Designing a minibinder against a bacterial addiction module toxin

Target sequence: MYQVKFTSAFKKSYKRIKKRGLEMALLDEVIEKLRLGQTLEEKYRDHELKGNFVGFRECHIKPDWLLIYLIEDDILTLTLADTGSHADLFKM

Starting binder: MLSREEINAEIERLLKQLLEALKKFYKSPKQEREAKKGILEKIAAGDAAQFQSIVNGVLLDSPLFTDAGYNKIFNIVSKIVALIRERNAQ

Structure prediction before any mutation:
Amino acid sequence: MYQVKFTSAFKKSYKRIKKRGLEMALLDEVIEKLRLGQTLEEKYRDHELKGNFVGFRECHIKPDWLLIYLIEDDILTLTLADTGSHADLFKM
Amino acid sequence: MLSREEINAEIERLLKQLLEALKKFYKSPKQEREAKKGILEKIAAGDAAQFQSIVNGVLLDSPLFTDAGYNKIFNIVSKIVALIRERNAQ
Repeated sequence: MYQVKFTSAFKKSYKRIKKRGLEMALLDEVIEKLRLGQTLEEKYRDHELKGNFVGFRECHIKPDWLLIYLIEDDILTLTLADTGSHADLFKM
Repeated sequence: MLSREEINAEIERLLKQLLEALKKFYKSPKQEREAKKGILEKIAAGDAAQFQSIVNGVLLDSPLFTDAGYNKIFNIVSKIVALIRERNAQ
């Protein structure tokens, strides 16, 4: 359905999360659902991010495990922007 | 509607394509052997989620990873996943 693009930030965060021993199948399944154009179930609490990040969305793999992504329907592209805890993504 | 035998035959055909496409992404012969074993085990067990995750791990760990490589391989993976799920429903 969509062509997936991976940012450098996402690739780094993916490796970090994997080293922490989190269940990567949970994230990988959500990525595939999005790639196939499936609607995410309510438990993922998928929603649009506010502010200047036009079109970026956030969903919850777990309560404190986020996936930040962008869908551009006009070019059929899914960009995986980042993943991790709230602290990982919003605290430096 | 495909029989269980027809589903397994199509999975085997697609698996050969998948394993060929993955060859360049392995970091080592050891990783390749472990990934192939895991892929076979999860397909046999009907565990589509873990099968998919093994493939994703091989790709994202690879220094040769590209977005194009991911998209080509996951077109094959999604077909295998659909067949596993059809077989599980029987």

All structures and binding effects described here are computed predictions, not measurements.

Problem: The starting binder is our first reference for comparison. What does changing F to Y at position 65, in a binder loop, do?

Solution: The mutant scores about level, so the reference stays. The ring, now bearing a hydroxyl, keeps its contact with target F6 but leaves K11, and binder S78 loses its hydrogen bond to target R35.

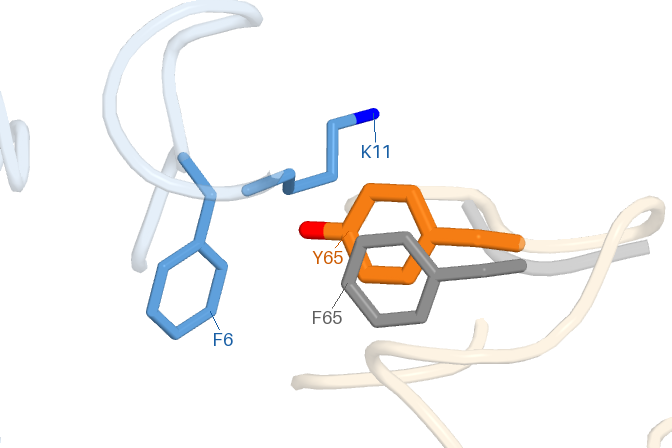
F to Y at position 65 near target F6 and K11, with the old side chain gray, the new one orange and target residues blue. Only one of the repeated predictions is pictured each time, with dashes for its possible hydrogen bonds; the discussion ignores those that don't recur across predictions.

Problem: How does Q to N at position 52, in binder helix 3, fare?

Solution: It scores above the reference and replaces it. The shorter amide still hydrogen bonds to the backbone of target D28, while both it and binder F74 lose contact with target E32. These contacts do not explain the gain.

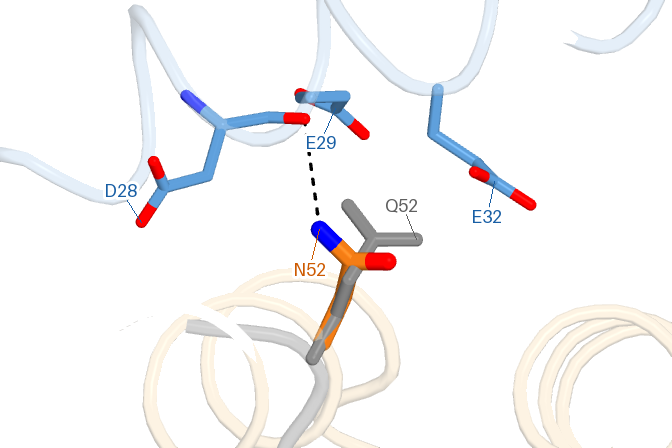
Q to N at position 52, with target D28, E29 and E32.

Problem: What follows from A to G at position 49, in helix 3, plus F to S at position 65?

Solution: The pair is computed to be strongly unfavorable and is dropped. Position 49 only grazes target A25 and E29 either way, but serine gives up the ring's packing against target F6 and K11. Lost nonpolar contact may be responsible, though glycine can also destabilize a helix.

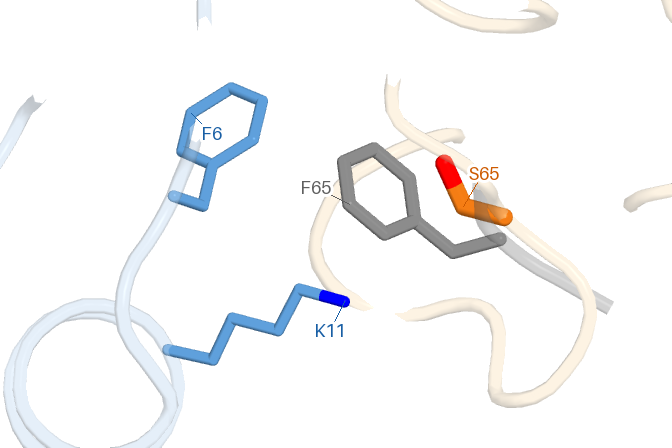
F to S at position 65, with target F6 and K11.

Problem: Do A to L at position 49 and D to E at position 67, in helix 4, change the score?

Solution: The score hardly moves, and neither is kept. Leucine reaches target E29, while glutamate, like aspartate, rests against target K5 and hydrogen bonds to the F6 backbone.

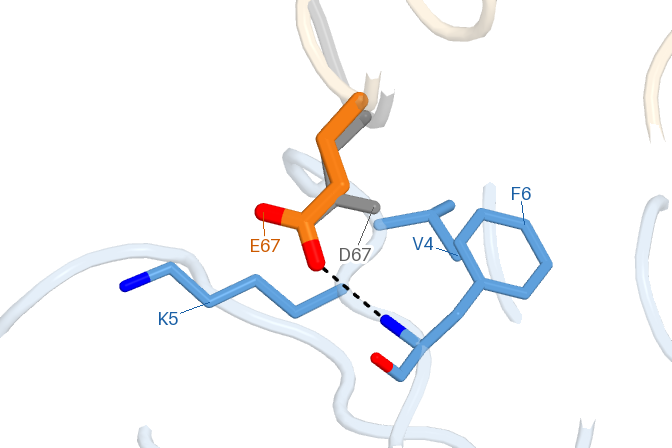
D to E at position 67, with target V4, K5 and F6.

Problem: What about F to I at position 65 with N to V at position 71, in helix 4?

Solution: This mutant scores far below the reference, with no reliably modelled binding arrangement. In the reference, binder N71 touches target Q3 and V4 and hydrogen bonds to the V4 backbone, which a valine side chain cannot do. The ring at 65 also disappears, so either change could be responsible.

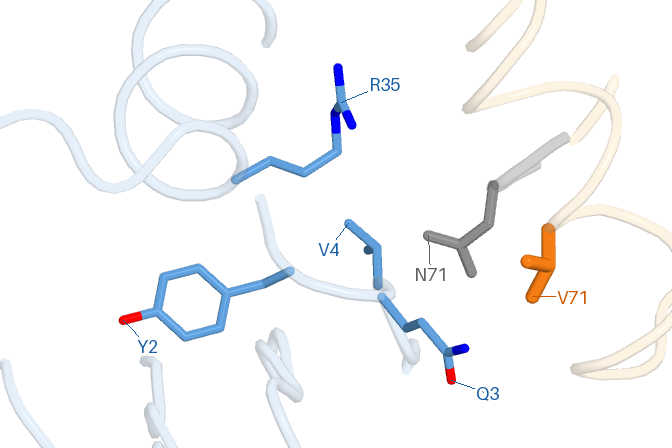
N to V at position 71, with target Y2, Q3, V4 and R35.

Problem: How does S to K at position 78, in helix 4, compare?

Solution: It is computed to be highly unfavorable. Serine hydrogen bonds to target R35, whereas lysine finds no stable partner, and binder N52 and N56 lose hydrogen bonds too. A long, positive side chain probably sits poorly beside that arginine.

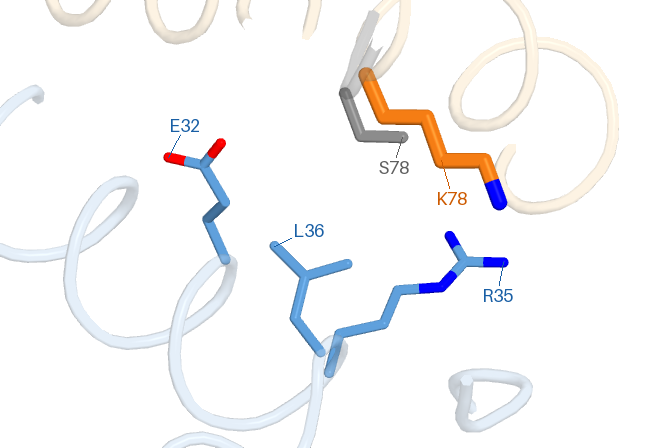
S to K at position 78, with target E32, R35 and L36.

Problem: What is the effect of Y to I at position 70, in helix 4?

Solution: The mutant scores well below the reference. Tyrosine covers target V4 and F6, but isoleucine reaches only F6, and contacts along binder helix 3 rearrange. The broad ring seems to fit this nonpolar stretch of target strand better.

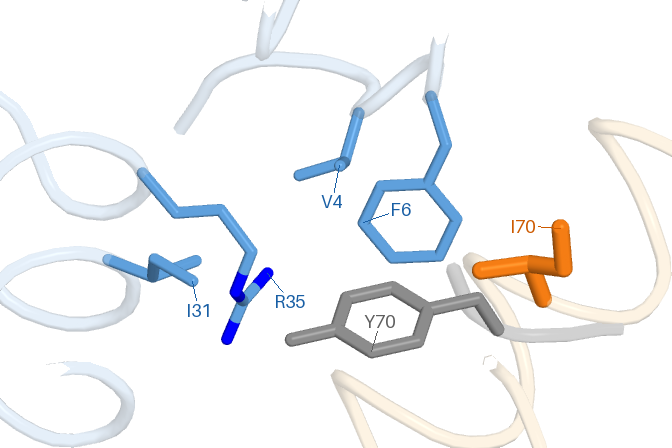
Y to I at position 70, with target V4, F6, I31 and R35.

Problem: What happens with A to M at position 49 and L to M at position 60, both in helix 3?

Solution: The combination is computed to be favorable and becomes the reference. Binder M49 lies against target A25, L26 and E29, and M60 adds target F10 and K11 to leucine's partners, F6 and Y14. Wider packing by these flexible side chains plausibly outweighs binder N56's lost hydrogen bonds, though their separate shares are unknown.

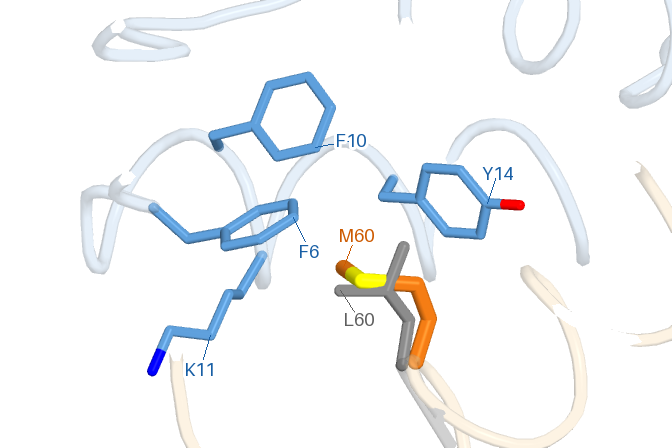
L to M at position 60, with target F6, F10, K11 and Y14.

Problem: How do Q to I at position 50, in helix 3, and F to R at position 74, in helix 4, fare?

Solution: Together they score below the reference. Position 50 only brushes the target with either residue. Arginine, like phenylalanine, lies against target R35 and adds a salt bridge to E32, but it brings like charges together, and binder N75 loses its hydrogen bond to R35. Repulsion may outweigh the new bridge.

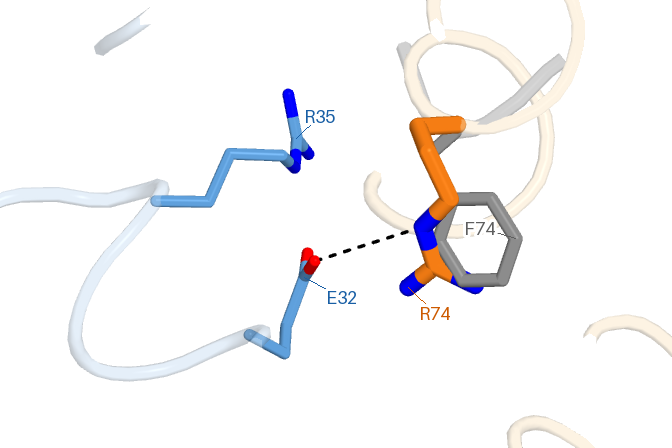
F to R at position 74, with target E32 and R35.

Problem: What does D to E at position 67 do alone?

Solution: It is computed to be roughly neutral and is not retained. Contacts with target K5 and the F6 backbone persist, suggesting that either acid fits.

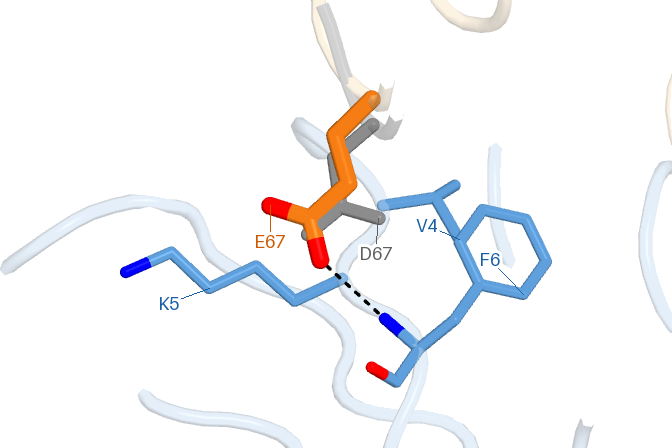
D to E at position 67, with target V4, K5 and F6.

Problem: And N to D at position 75, in helix 4?

Solution: The mutant scores about even with the reference, which stands. A hydrogen bond to target R35 becomes a salt bridge, perhaps gaining little because exposed charges already interact well with water.

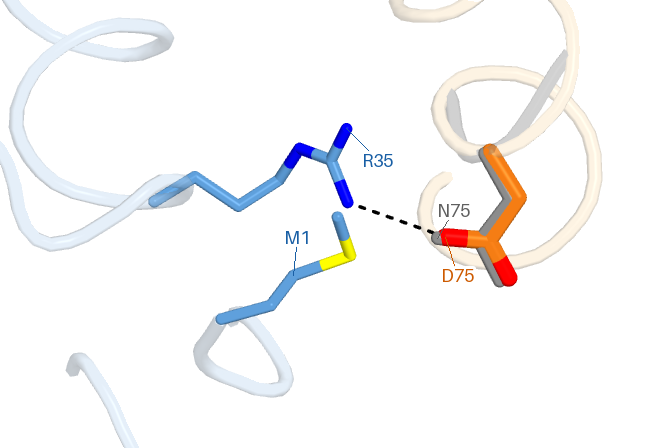
N to D at position 75, with target M1 and R35.

Problem: What if N to D at position 75 comes with R to F at position 85, also in helix 4?

Solution: Now the mutant scores far below the reference. Binder D75 again pairs with target R35 and was neutral alone, which points to F85. Neither residue at 85 steadily touches the target in this comparison, so direct contacts leave the drop unexplained.

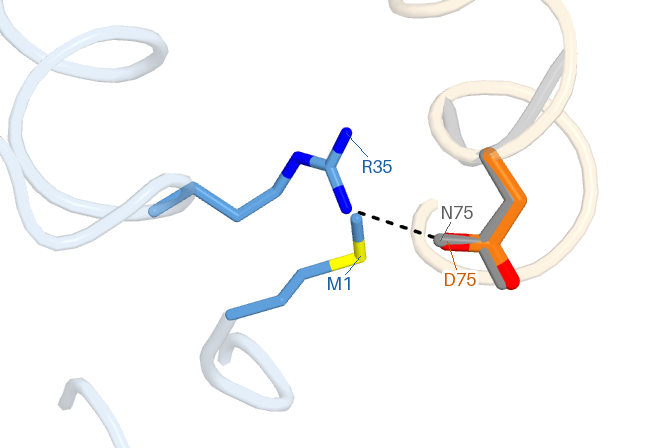
N to D at position 75, with target M1 and R35.

Problem: How does N to Y at position 56, in helix 3, perform?

Solution: The substitution is computed to be very unfavorable. Tyrosine extends beyond target D28 to Y14 and I31, but binder N52 loses its hydrogen bond to the D28 backbone and S53 stops packing against D28. The bulky ring may displace its neighbors.

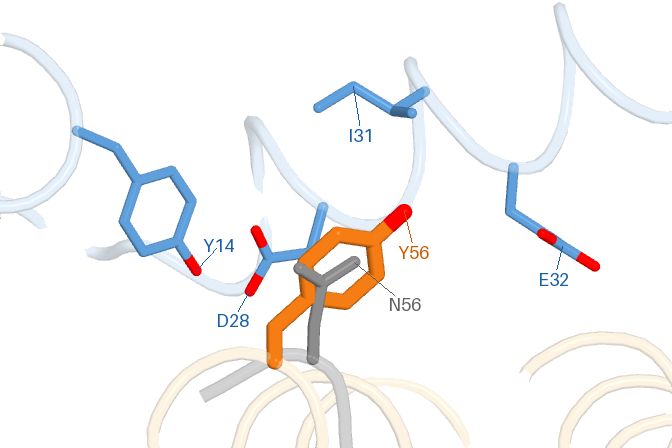
N to Y at position 56, with target Y14, D28, I31 and E32.

Problem: What comes of M to H at position 60 with Y to M at position 70?

Solution: The mutant lands far below the reference. The more polar histidine loses target K11, and binder D67 loses its hydrogen bond to the target F6 backbone. Methionine at 70 misses target V4, as isoleucine did, which fits a need for the ring without isolating it.

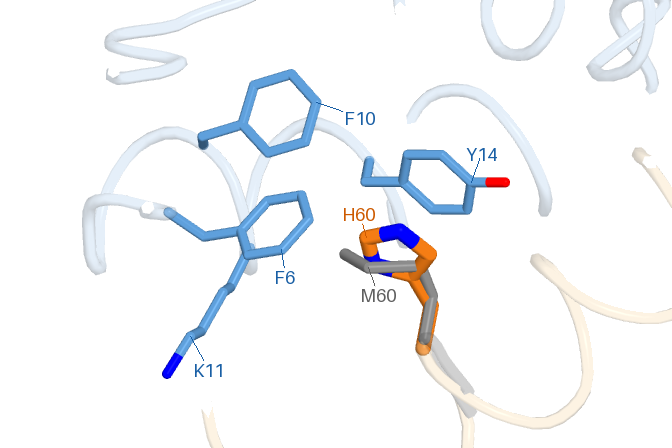
M to H at position 60, with target F6, F10, K11 and Y14.

Problem: Where do N to V at position 56 and F to M at position 74 leave the design?

Solution: It scores above the reference, and both substitutions carry forward. Compact valine keeps the contact with target D28, and uncharged methionine keeps the packing and backbone hydrogen bond with target R35. Binder S78 trades its bond to R35 for contact with target L36, while M60 leaves F10 and K11. The contacts offer no clear cause for the gain.

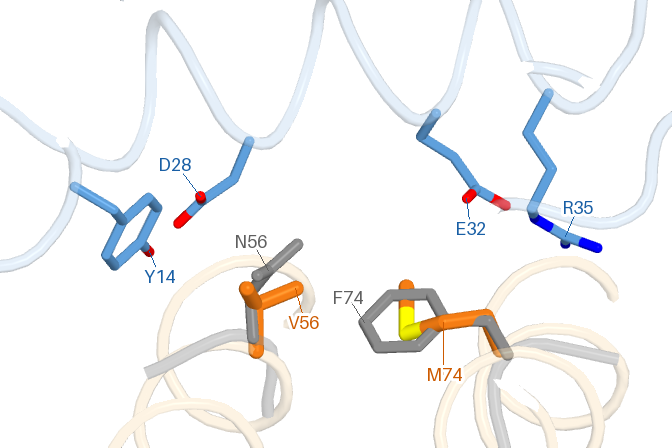
N to V at position 56 and F to M at position 74, with target Y14, D28, E32 and R35.

Problem: What results from F to L at position 65 and M to R at position 74?

Solution: The pair is computed to be markedly unfavorable. Leucine merely skims target F6 and K11. Arginine again bridges to target E32 while crowding R35 with positive charge, and binder N75 again loses its hydrogen bond. Both substitutions may contribute.

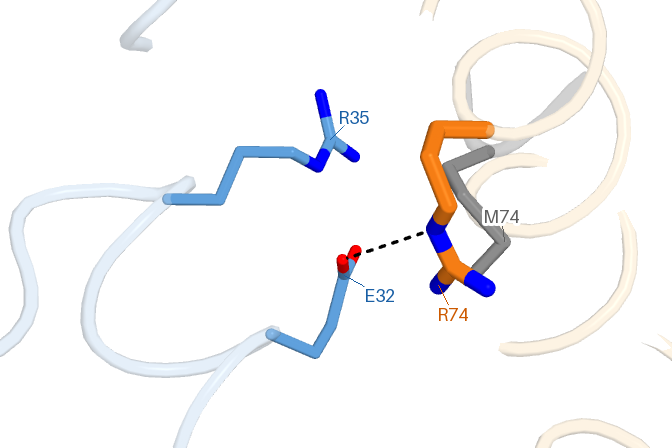
M to R at position 74, with target E32 and R35.

Problem: Does S to N at position 78 matter?

Solution: It scores much the same as the reference and is not adopted. Both small polar residues touch target L36, though binder M74 stops packing against target R35.

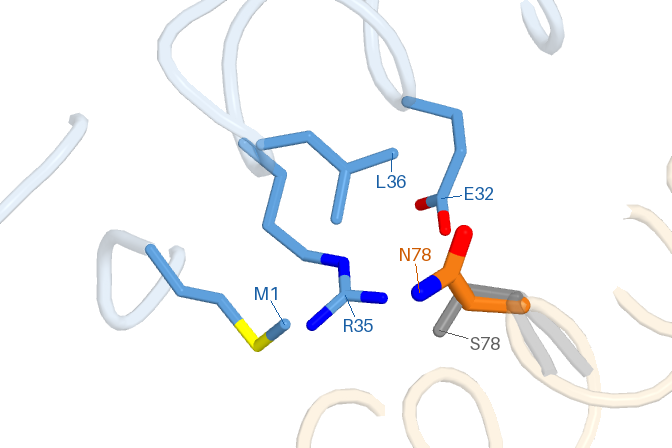
S to N at position 78, with target M1, E32, R35 and L36.

The best design carries M49, N52, V56, M60 and M74. It scores far above the start, with a confidently predicted interface.

Final binder: MLSREEINAEIERLLKQLLEALKKFYKSPKQEREAKKGILEKIAAGDAMQFNSIVVGVLMDSPLFTDAGYNKIMNIVSKIVALIRERNAQ

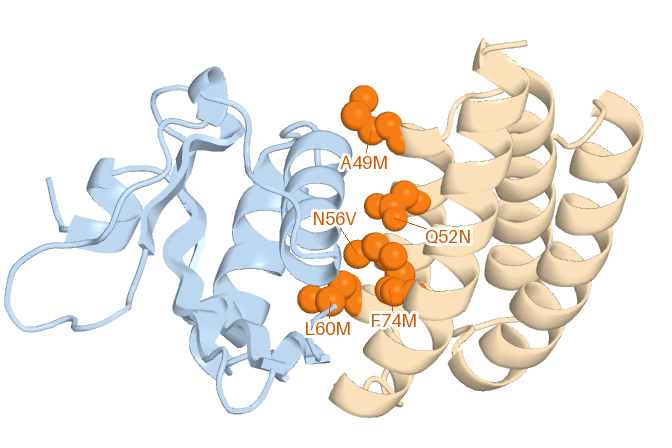
The final complex, with the target pale blue, the binder pale orange and changed side chains as orange spheres.

The predictions favor nonpolar cover around target V4, F6 and Y14, supplied by methionine at binder position 60 and aromatic rings at 65 and 70. Beside these, an acid at binder 67 and asparagine at 71 hydrogen bond to the target strand's backbone.

Along target A25 to E29, the favored binder has M49, a hydrogen-bonding S53 and compact V56, with asparagine preferred to glutamine at 52. Near target R35 and L36, it has uncharged methionine at 74, asparagine or aspartate at 75, and a small polar residue at 78. Binder D61 and R85 form salt bridges with target K18 and E29 in the final model. The methionines and valine arrived in paired substitutions, so their individual benefits remain uncertain.

The predictions argue against positive charge at binder 74 or 78, a bulky ring at 56, phenylalanine at 85, and removing the rings at 65 or 70.